Substitutions in a minibinder against a Micromonosporaceae ATP-binding protein

The target was an ATP-binding protein from Micromonosporaceae, or possibly one domain of it: MGEDRQPQRDRASPPSAGPEAADLLDEPFTAATVTELRHLLAAHVASSGLTGDPADDFVLAVHELVTNAVRHGGGIGRLHLSRCDGVLRCTVTDYGAGQDDVPVDLPDADVPGGRGLWLAHHLTGTLALRRRPDGLAATVSAHLPAAPPDAGTGVGATRRG

Its site was mostly helical, and the starting binder was a helical miniprotein of 87 residues: QEEEEEEEEEEEEEFERYKKDAKFFYKRLKYRIAMASDPEEAIEIAQEELEDFIESMNITNPEFIARLKFVAAEAIEKFLRKLRRKQ

A model of the two together, with the target as the first chain:
Amino acid sequence: MGEDRQPQRDRASPPSAGPEAADLLDEPFTAATVTELRHLLAAHVASSGLTGDPADDFVLAVHELVTNAVRHGGGIGRLHLSRCDGVLRCTVTDYGAGQDDVPVDLPDADVPGGRGLWLAHHLTGTLALRRRPDGLAATVSAHLPAAPPDAGTGVGATRRG
Amino acid sequence: QEEEEEEEEEEEEEFERYKKDAKFFYKRLKYRIAMASDPEEAIEIAQEELEDFIESMNITNPEFIARLKFVAAEAIEKFLRKLRRKQ
């Protein structure tokens, strides 16, 4: 029982624990806090190294999910932003009517809330929907940039210009 | 002299925040207008988005409000030009 082999200690620890997996933001929200949440999200996205148009697209995509939760969900929600292995991931949960945990297809843009979901998918290409007992969970992702290629990409880099 | 430099820096930071918020507004507006069926719907969408944005962010600076109105007009004009090209 006291065998201190590395595999046994590893089994006692959750396998998801690691510095590459980081919770950046975990906030409940309501209609009154949507704008403040967007600014807070944008700051965390920038601090993660995502900038420019990709950051603007990600922030807008999440904003569409948040406003969808407020307008077409239960009026409240939770935003969870995390980073794992160079992927920035944001999940918005709306706490609406529950269902068994099932994946959900992107609805037509004409249904209530469908235009926002469509836009979030258009902006990121990553929208994933699951309906769970505690409501709809909508997730978007973005790849964080690797080390900048412009400064040290290689000898003779002028041809890559 | 140092007080003037600090005041100028604060104004530049505020202006940069307004520019970022206006860029967000324009990006969202562009996509929302593109879903319009006709020019009147596009104008209604732009008016609603402008009013909602000003209200939700509690924008009171008249120069910033004027900038947002200009941005909305540009988005509508761009949409109308695209419709005429479809002929």
């Amino acid at each position: 029982m006291g065998e201190d082999r590395q595999p046994q200690r590893d089994r006692a620890s959750p396998p998801s624990a690691g510095p590459e997996a980081a919770d950046l933001l975990d906030e409940p929200f309501t209609a009154a806090t949507v704008t403040e949440l967007r600014h807070l999200l944008a700051a965390h996205v920038a601090s993660s190294g995502l900038t420019g148009d990709p950051a603007d697209d990600f922030v807008l995509a999440v904003h569409e999910l948040v406003t969808n939760a407020v307008r077409h969900g239960g009026g409240i929600g939770r935003l969870h932003l995390s980073r794992c292995d160079g992927v920035l991931r944001c999940t918005v949960t709306d706490y609406g009517a529950g269902q068994d945990d099932v994946p959900v297809d992107l609805p037509d843009a004409d249904v209530p809330g469908g235009r926002g979901l469509w836009l979030a998918h258009h902006l990121t290409g990553t929208l994933a929907l699951r309906r769970r007992p505690d409501g709809l969970a909508a997730t978007v992702s973005a790849h964080l940039p690797a080390a900048p290629p412009d400064a040290g990409t290689g000898v003779g880099a002028t041809r890559r210009g | 002299q140092e007080e003037e430099e600090e005041e100028e820096e604060e104004e530049e930071e505020e202006f940069e925040r307004y520019k970022k918020d206006a860029k967000f507004f324009y990006k969202r507006l562009k996509y929302r207008i593109a879903m319009a069926s006709d020019p009147e719907e596009a104008i209604e969408i732009a008016q609603e988005e402008l009013e909602d944005f000003i209200e939700s962010m509690n924008i009171t600076n008249p120069e910033f409000i004027a900038r947002l109105k200009f941005v909305a007009a540009e988005a509508i004009e761009k949409f109308l030009r695209k419709l005429r090209r479809k002929q």

The target site offered acidic residues (Asp53, Asp56, Asp57, Glu64), arginines (Arg38, Arg71, Arg115) and leucines (Leu60, Leu119, Leu123), along with several histidines and threonines. Each candidate was made from, and compared with, the best design up to that point, called the working design here. All structures and binding effects were computed rather than measured, so they may be mistaken.

1. D21A/F24Y/K27Q changed the binder's first helix. Asp21 had bonded to target Arg38 and His39, Phe24 had rested against Arg38, Leu60 and His63, and Lys27 had touched Asp56 and Leu60 while pairing with Asp57. In this variant, predicted binding was far weaker than in the starting design. No reliable pose emerged. Removing salt bridges may have hurt, but the blame could not be divided among the substitutions.

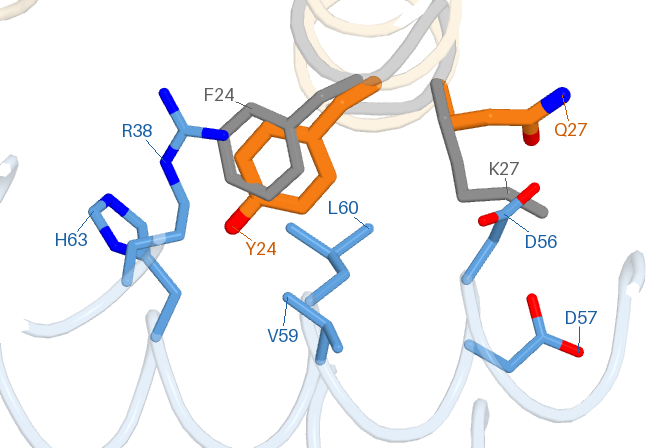
F24Y and K27Q are laid onto the earlier pose near target Arg38, Asp56, Asp57, Leu60 and His63, with old side chains gray, new ones orange and target residues blue. These views use one predicted model apiece and draw its polar contacts as dashes; some don't hold up in repeat predictions, and the text doesn't count them.

2. E6S/R28M/E77A replaced binder Arg28, which had lain against target Leu60 and His63, hydrogen-bonded to His63 and formed a salt bridge with Glu64. Neither replaced glutamate had a steady partner on the target. For this binder, the set was predicted to hinder binding. Met28 kept only Leu60, while target Arg71 gained a salt bridge with binder Glu49 but sat near the like charge of binder Arg32. Methionine probably preserved some of arginine's packing without replacing its polar tip.

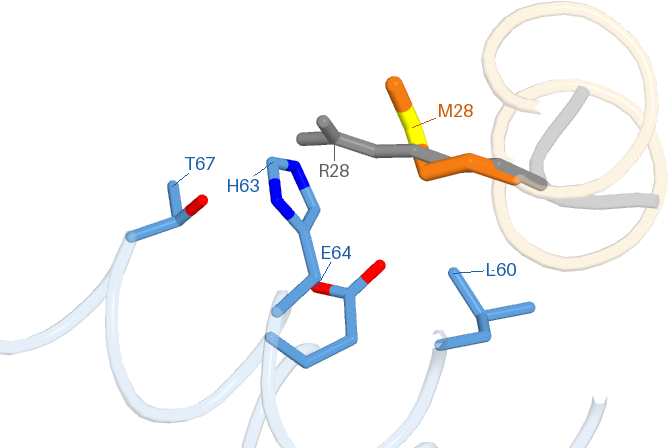
R28M is shown with target Leu60, His63, Glu64 and Thr67.

3. F24W/K27V/M35D altered the binder's ring against target Arg38, Leu60 and His63, its lysine paired with Asp57, and its methionine against Arg115. Computed affinity fell far below that of the working design. The binder could not be placed with confidence. Tryptophan may have been too bulky, and valine lacked the reach and charge to pair with an aspartate.

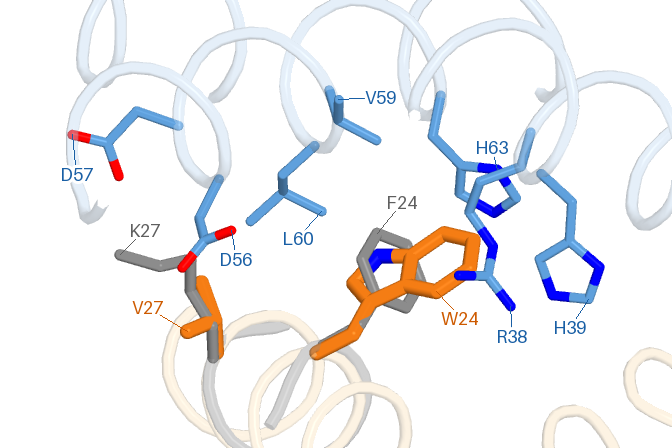
F24W and K27V are overlaid on the earlier pose beside target Arg38, Asp56, Asp57, Leu60 and His63.

4. D21A/M35F/F53P replaced binder Asp21, the partner of target Arg38 and His39, along with Met35, which touched Arg115, and Phe53, which only grazed Arg38. The result was predicted to be a far looser binder than the working design. There was no dependable pose to inspect. Besides the lost charge pair, a proline in the second helix could have disturbed the binder's fold.

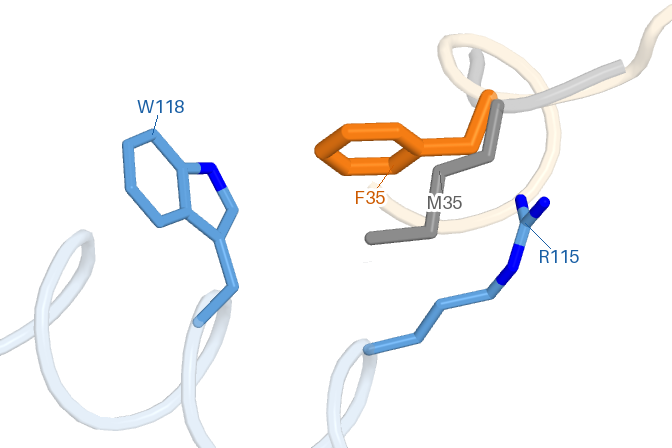
M35F is laid onto the earlier pose near target Arg115 and Trp118.

5. R28H/M35D/M57W changed binder Arg28, which spanned target Leu60, His63 and Glu64, and the methionines resting on target Arg115 and Thr35. The modelled association was far weaker than in the working design, and its geometry was uncertain. Histidine, shorter than arginine and mostly neutral, may have been a poor partner for Glu64 from this position, though it was not tested alone.

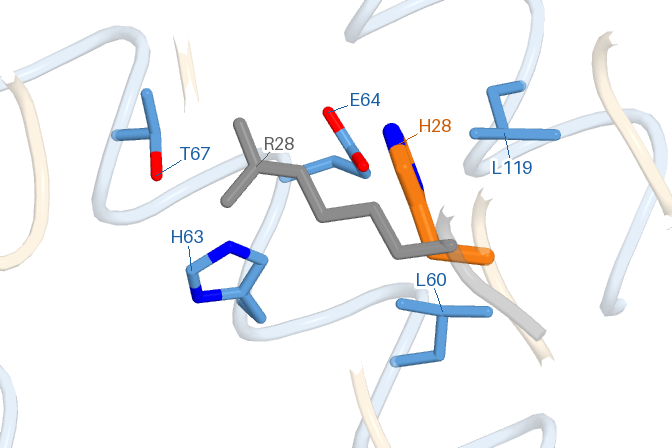
R28H is shown among target Leu60, His63, Glu64, Thr67 and Leu119.

6. D21N/F24Y/F53K involved the binder residues around target Arg38: Asp21 paired with it, Phe24 lay against it and Phe53 brushed it. Together the substitutions were expected to hinder binding severely. No clear binding arrangement was found. Neutralizing an acid and adding a lysine plausibly made the area less welcoming to an arginine, and the tyrosine hydroxyl may also have fitted poorly.

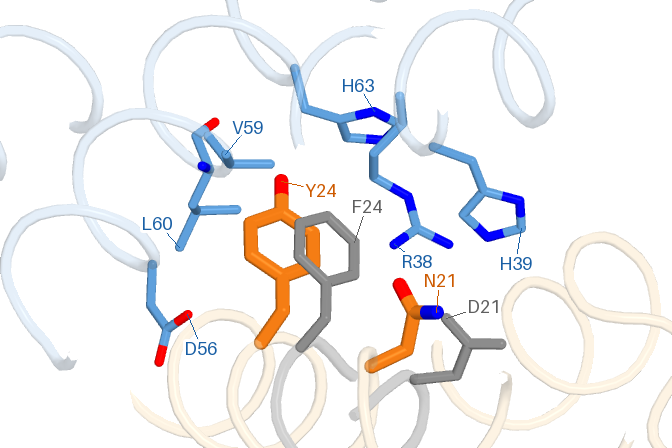
F24Y and D21N are overlaid on the earlier pose with target Arg38, His39, Leu60 and His63.

7. Y31H/D38S/M57Q replaced binder Tyr31, which covered target Leu119, His122 and Leu123, and Met57, which touched Thr35. Binder Asp38 lay in a loop with no lasting target contact. Predicted affinity dropped sharply relative to the working design. Without a trustworthy pose, the contacts could not explain the drop.

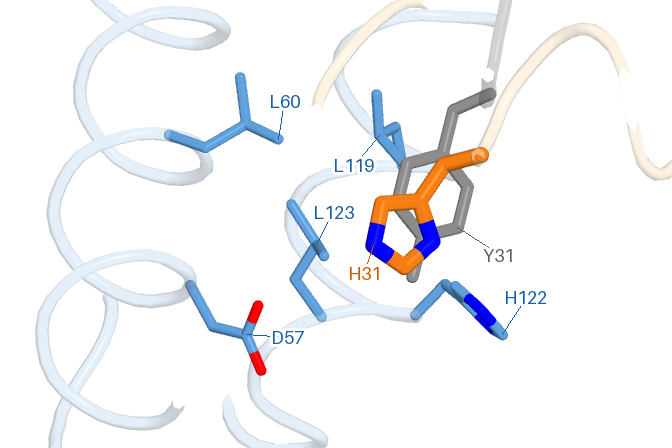
Y31H is shown with target Leu60, Leu119, His122 and Leu123.

8. D21S/R28L/R32V exchanged binder Asp21, paired with target Arg38, and binder Arg28 and Arg32, both paired with target Glu64. This candidate was modelled as a much looser binder than the working design. Its position on the target was unresolved. None of the new side chains carried a charge, so losing those salt bridges was a likely cause.

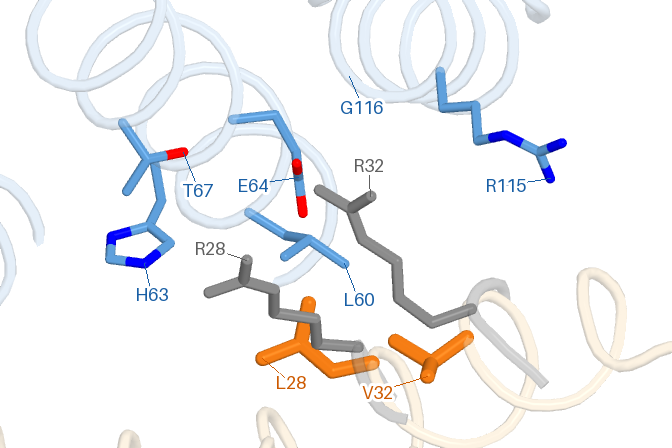
R28L and R32V are laid onto the earlier pose near target Leu60, His63, Glu64 and Arg115.

9. K27R/Y31H/R32H changed binder Lys27, paired with target Asp57, Tyr31, on the patch around Leu119, and Arg32, paired with Glu64. In this variant, predicted binding was stronger, and it became the working design. Arg27 formed salt bridges with target Asp53, Asp56 and Asp57, and His31 kept Leu119 and Leu123. His32 hydrogen-bonded to Glu64 and lay against it and Arg115. Binder Glu49 also paired with target Arg71, while binder Arg28 lost its hydrogen bond to His63. Arginine's broad charged head probably suited the aspartate cluster, and a mostly neutral histidine may have sat more easily beside Arg115, but neither effect was isolated.

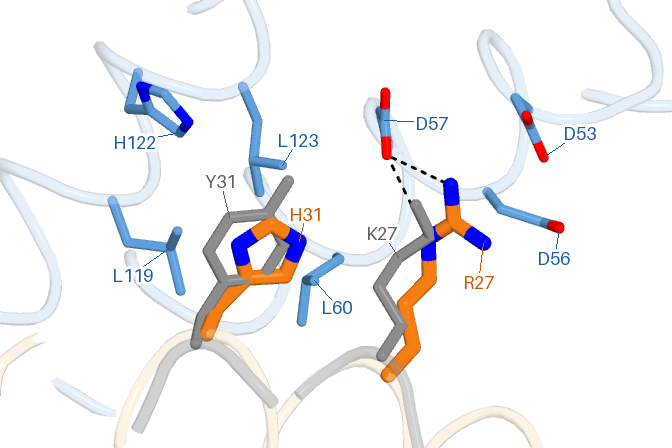
K27R and Y31H are shown with target Asp53, Asp56, Asp57, Leu119 and Leu123.

10. F24Q/R28L/I45F replaced binder Phe24 and Arg28, which shared target Leu60 and His63, and Ile45, which just reached target Arg115. The combination was predicted to hinder binding greatly, and it gave no convincing pose. Losing both the aromatic ring and the arginine's bridge to Glu64 probably undermined the middle of the interface.

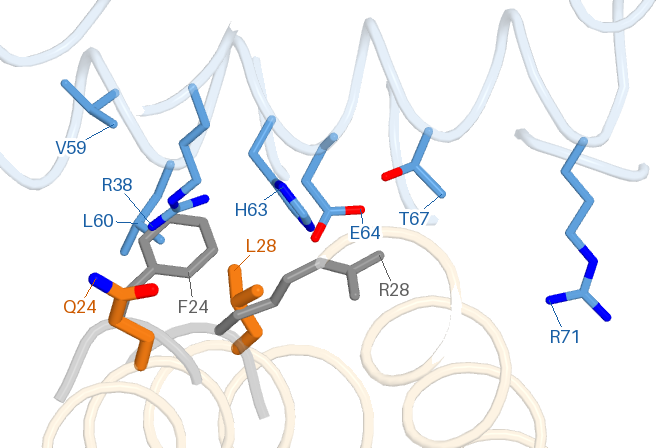
R28L and F24Q are shown with target Arg38, Leu60, His63 and Glu64.

11. S56L/M57Q/F70R changed binder Ser56, which skimmed target Thr35, Met57, which rested on it, and Phe70, a third-helix residue with no steady target contact. Computed affinity rose relative to the working design, and all three were carried forward. Leu56 met target Thr67, and Gln57 stayed against Thr35 while hydrogen-bonding to it and Arg38. The bridge from binder Glu49 to target Arg71 disappeared. An amide with roughly methionine's reach may have suited this polar spot, although either of the other substitutions could have contributed.

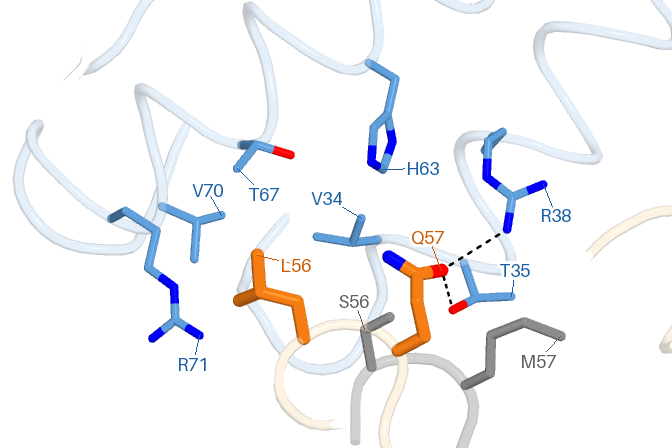
M57Q and S56L are shown with target Thr35, Arg38, Thr67 and Arg71.

12. F24L/R28Y/D52E altered binder Phe24, on target Arg38, Leu60 and His63, plus Arg28 and Asp52, paired with target Glu64 and Arg71 respectively. The resulting binder was predicted to be far looser than the working design. Leu24 touched only Arg38. Tyr28 retained the packing on Leu60, His63 and Glu64 but not the salt bridge, whereas Glu52 still paired with Arg71. The losses at positions 24 and 28 therefore seemed the likelier causes.

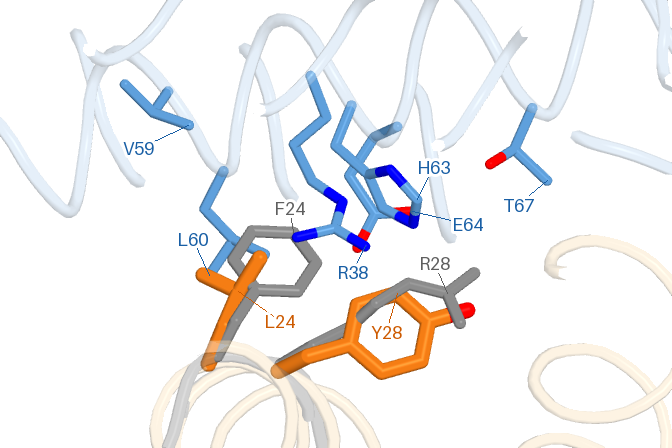
R28Y and F24L are shown with target Arg38, Leu60, His63 and Glu64.

13. D38S/R67D/L80I changed a loop residue and two third-helix residues of the binder, none in steady contact with the target. Modelled binding was stronger than in the working design, and the set was kept. The new residues made no steady target contacts either, and binder Leu56 left target Thr67, so the contacts did not explain the gain. An effect on the fold or overall charge was possible. The working design now held every substitution from candidate 7, which suggested that their effects depended on the surrounding sequence.

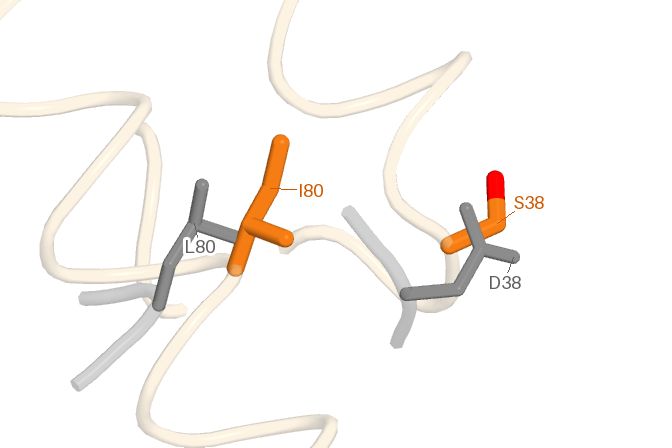
D38S and L80I are shown with no target residue close enough to draw.

14. R28Y/E49K/E55L replaced binder residues that formed salt bridges with target Glu64, Arg115 and Arg71, in that order. For this binder, the set was expected to hinder binding heavily. Tyr28 again packed without a charge pair, Lys49 put a positive charge near Arg115, and Leu55 hardly reached Arg71. A new contact between binder His32 and target Leu119 apparently could not offset the poorer charge match.

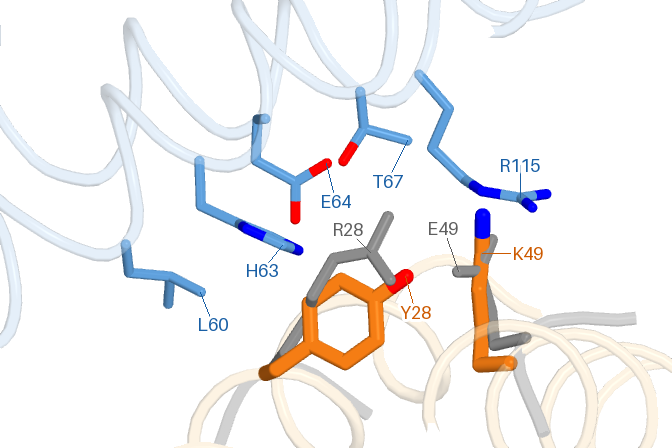
R28Y and E49K are shown with target Leu60, His63, Glu64 and Arg115.

15. R27K/E55Q/L56V changed binder Arg27, by then paired with target Asp53 and Asp57, Glu55, paired with Arg71, and Leu56, against Ala31 and Arg71. Predicted affinity decreased relative to the working design. Lys27 paired with Asp57 alone and touched Leu60, Gln55 had no steady partner, and Val56 met target Val34. Binder Glu49 and Asp52 added contacts with Arg71, which also lay near the like charge of binder Arg28. The result fitted a preference for arginine at position 27 without proving it.

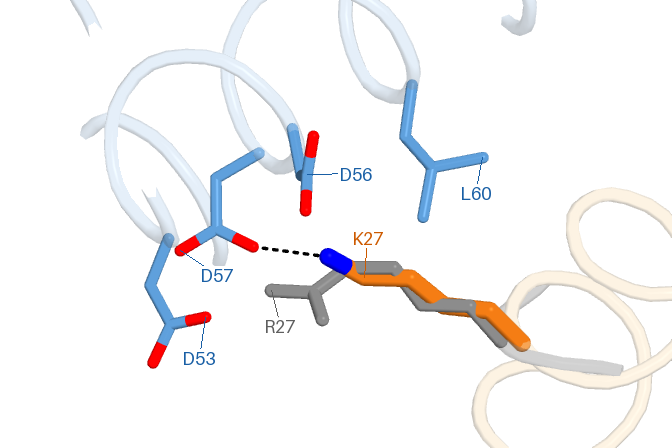
R27K is shown with target Asp53, Asp56, Asp57 and Leu60.

16. R17H/F24V/H32K replaced binder Arg17, hydrogen-bonded to target His39, Phe24, against Arg38, Leu60 and His63, and His32, hydrogen-bonded to Glu64 and Arg115. This candidate was computed to be a much looser binder than the working design, with no reliable placement. Valine was probably too small to stand in for the ring, and lysine may have been repelled by Arg115.

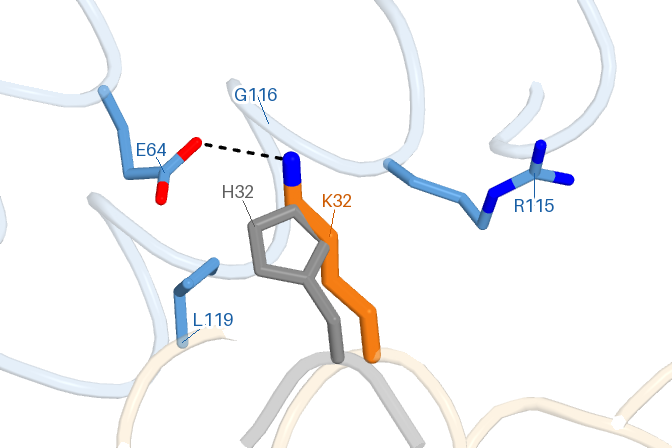
H32K is shown with target Glu64, Arg115, Gly116 and Leu119.

17. F24L/L56R/Q57Y changed the same binder ring, together with Leu56, against target Ala31 and Arg71, and Gln57, hydrogen-bonded to Thr35 and Arg38. In this variant, the predicted hold on the target was far weaker than in the working design. The pose was uncertain, but reduced packing at position 24, a positive charge near Arg71 and the loss of the amide were all plausible causes.

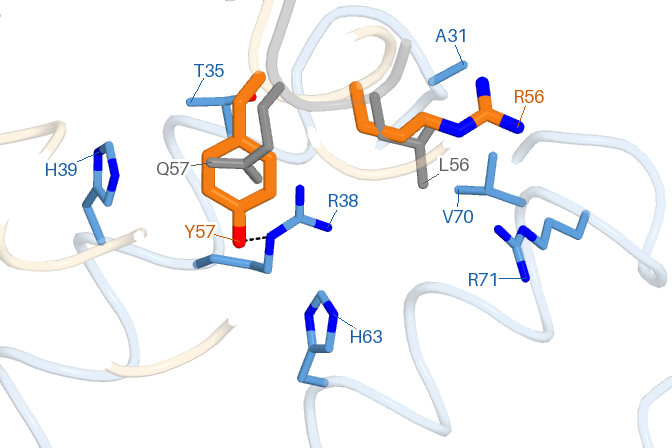
L56R and Q57Y are shown with target Ala31, Thr35, Arg38 and Arg71.

The best design overall was candidate 13, which combined K27R/Y31H/R32H, S56L/M57Q/F70R and D38S/R67D/L80I and was predicted to bind far better than the start. Its sequence was: QEEEEEEEEEEEEEFERYKKDAKFFYRRLKHHIAMASSPEEAIEIAQEELEDFIELQNITNPEFIADLKRVAAEAIEKFIRKLRRKQ

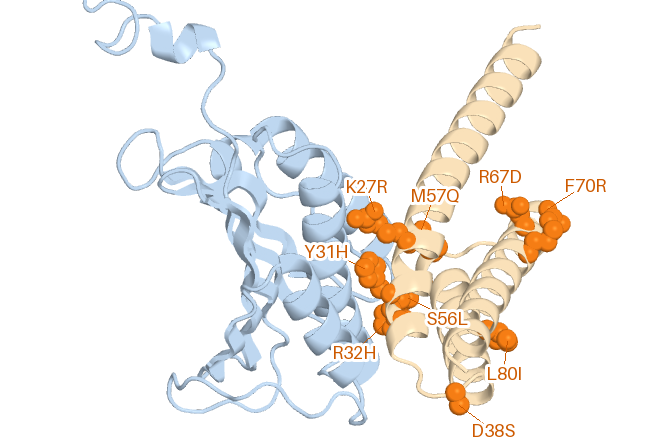
The final complex is shown with the target pale blue, the binder pale orange and the side chains that differ from the start as orange spheres.

The predictions favored a first helix that combined packing with matched charges. At its center were binder Phe24, against target Arg38, Leu60 and His63, and binder Arg28, which lay along Leu60 and His63 and paired with Glu64. Every candidate that replaced either fared worse, though always with other substitutions present. Around them, the favored binder had Arg17 and Asp21 for target His39, with Asp21 also pairing with Arg38, and Arg27 for the aspartate cluster. Its His31 ring covered the target's leucines, and its His32 hydrogen-bonded to both Glu64 and Arg115.

On the second helix, the predictions favored acids facing the target's arginines: binder Glu48 and Glu49 for Arg115, and Asp52 and Glu55 for Arg71. Nonpolar binder residues packed against the same arginines (Ile45 and first-helix Met35 on Arg115, Leu56 on Arg71), and Gln57 offered an amide to target Thr35 and Arg38. They disfavored combinations that resized the ring at position 24, stripped the charge from positions 21, 27 or 28, added positive charge beside the target's arginines, or put proline in a helix.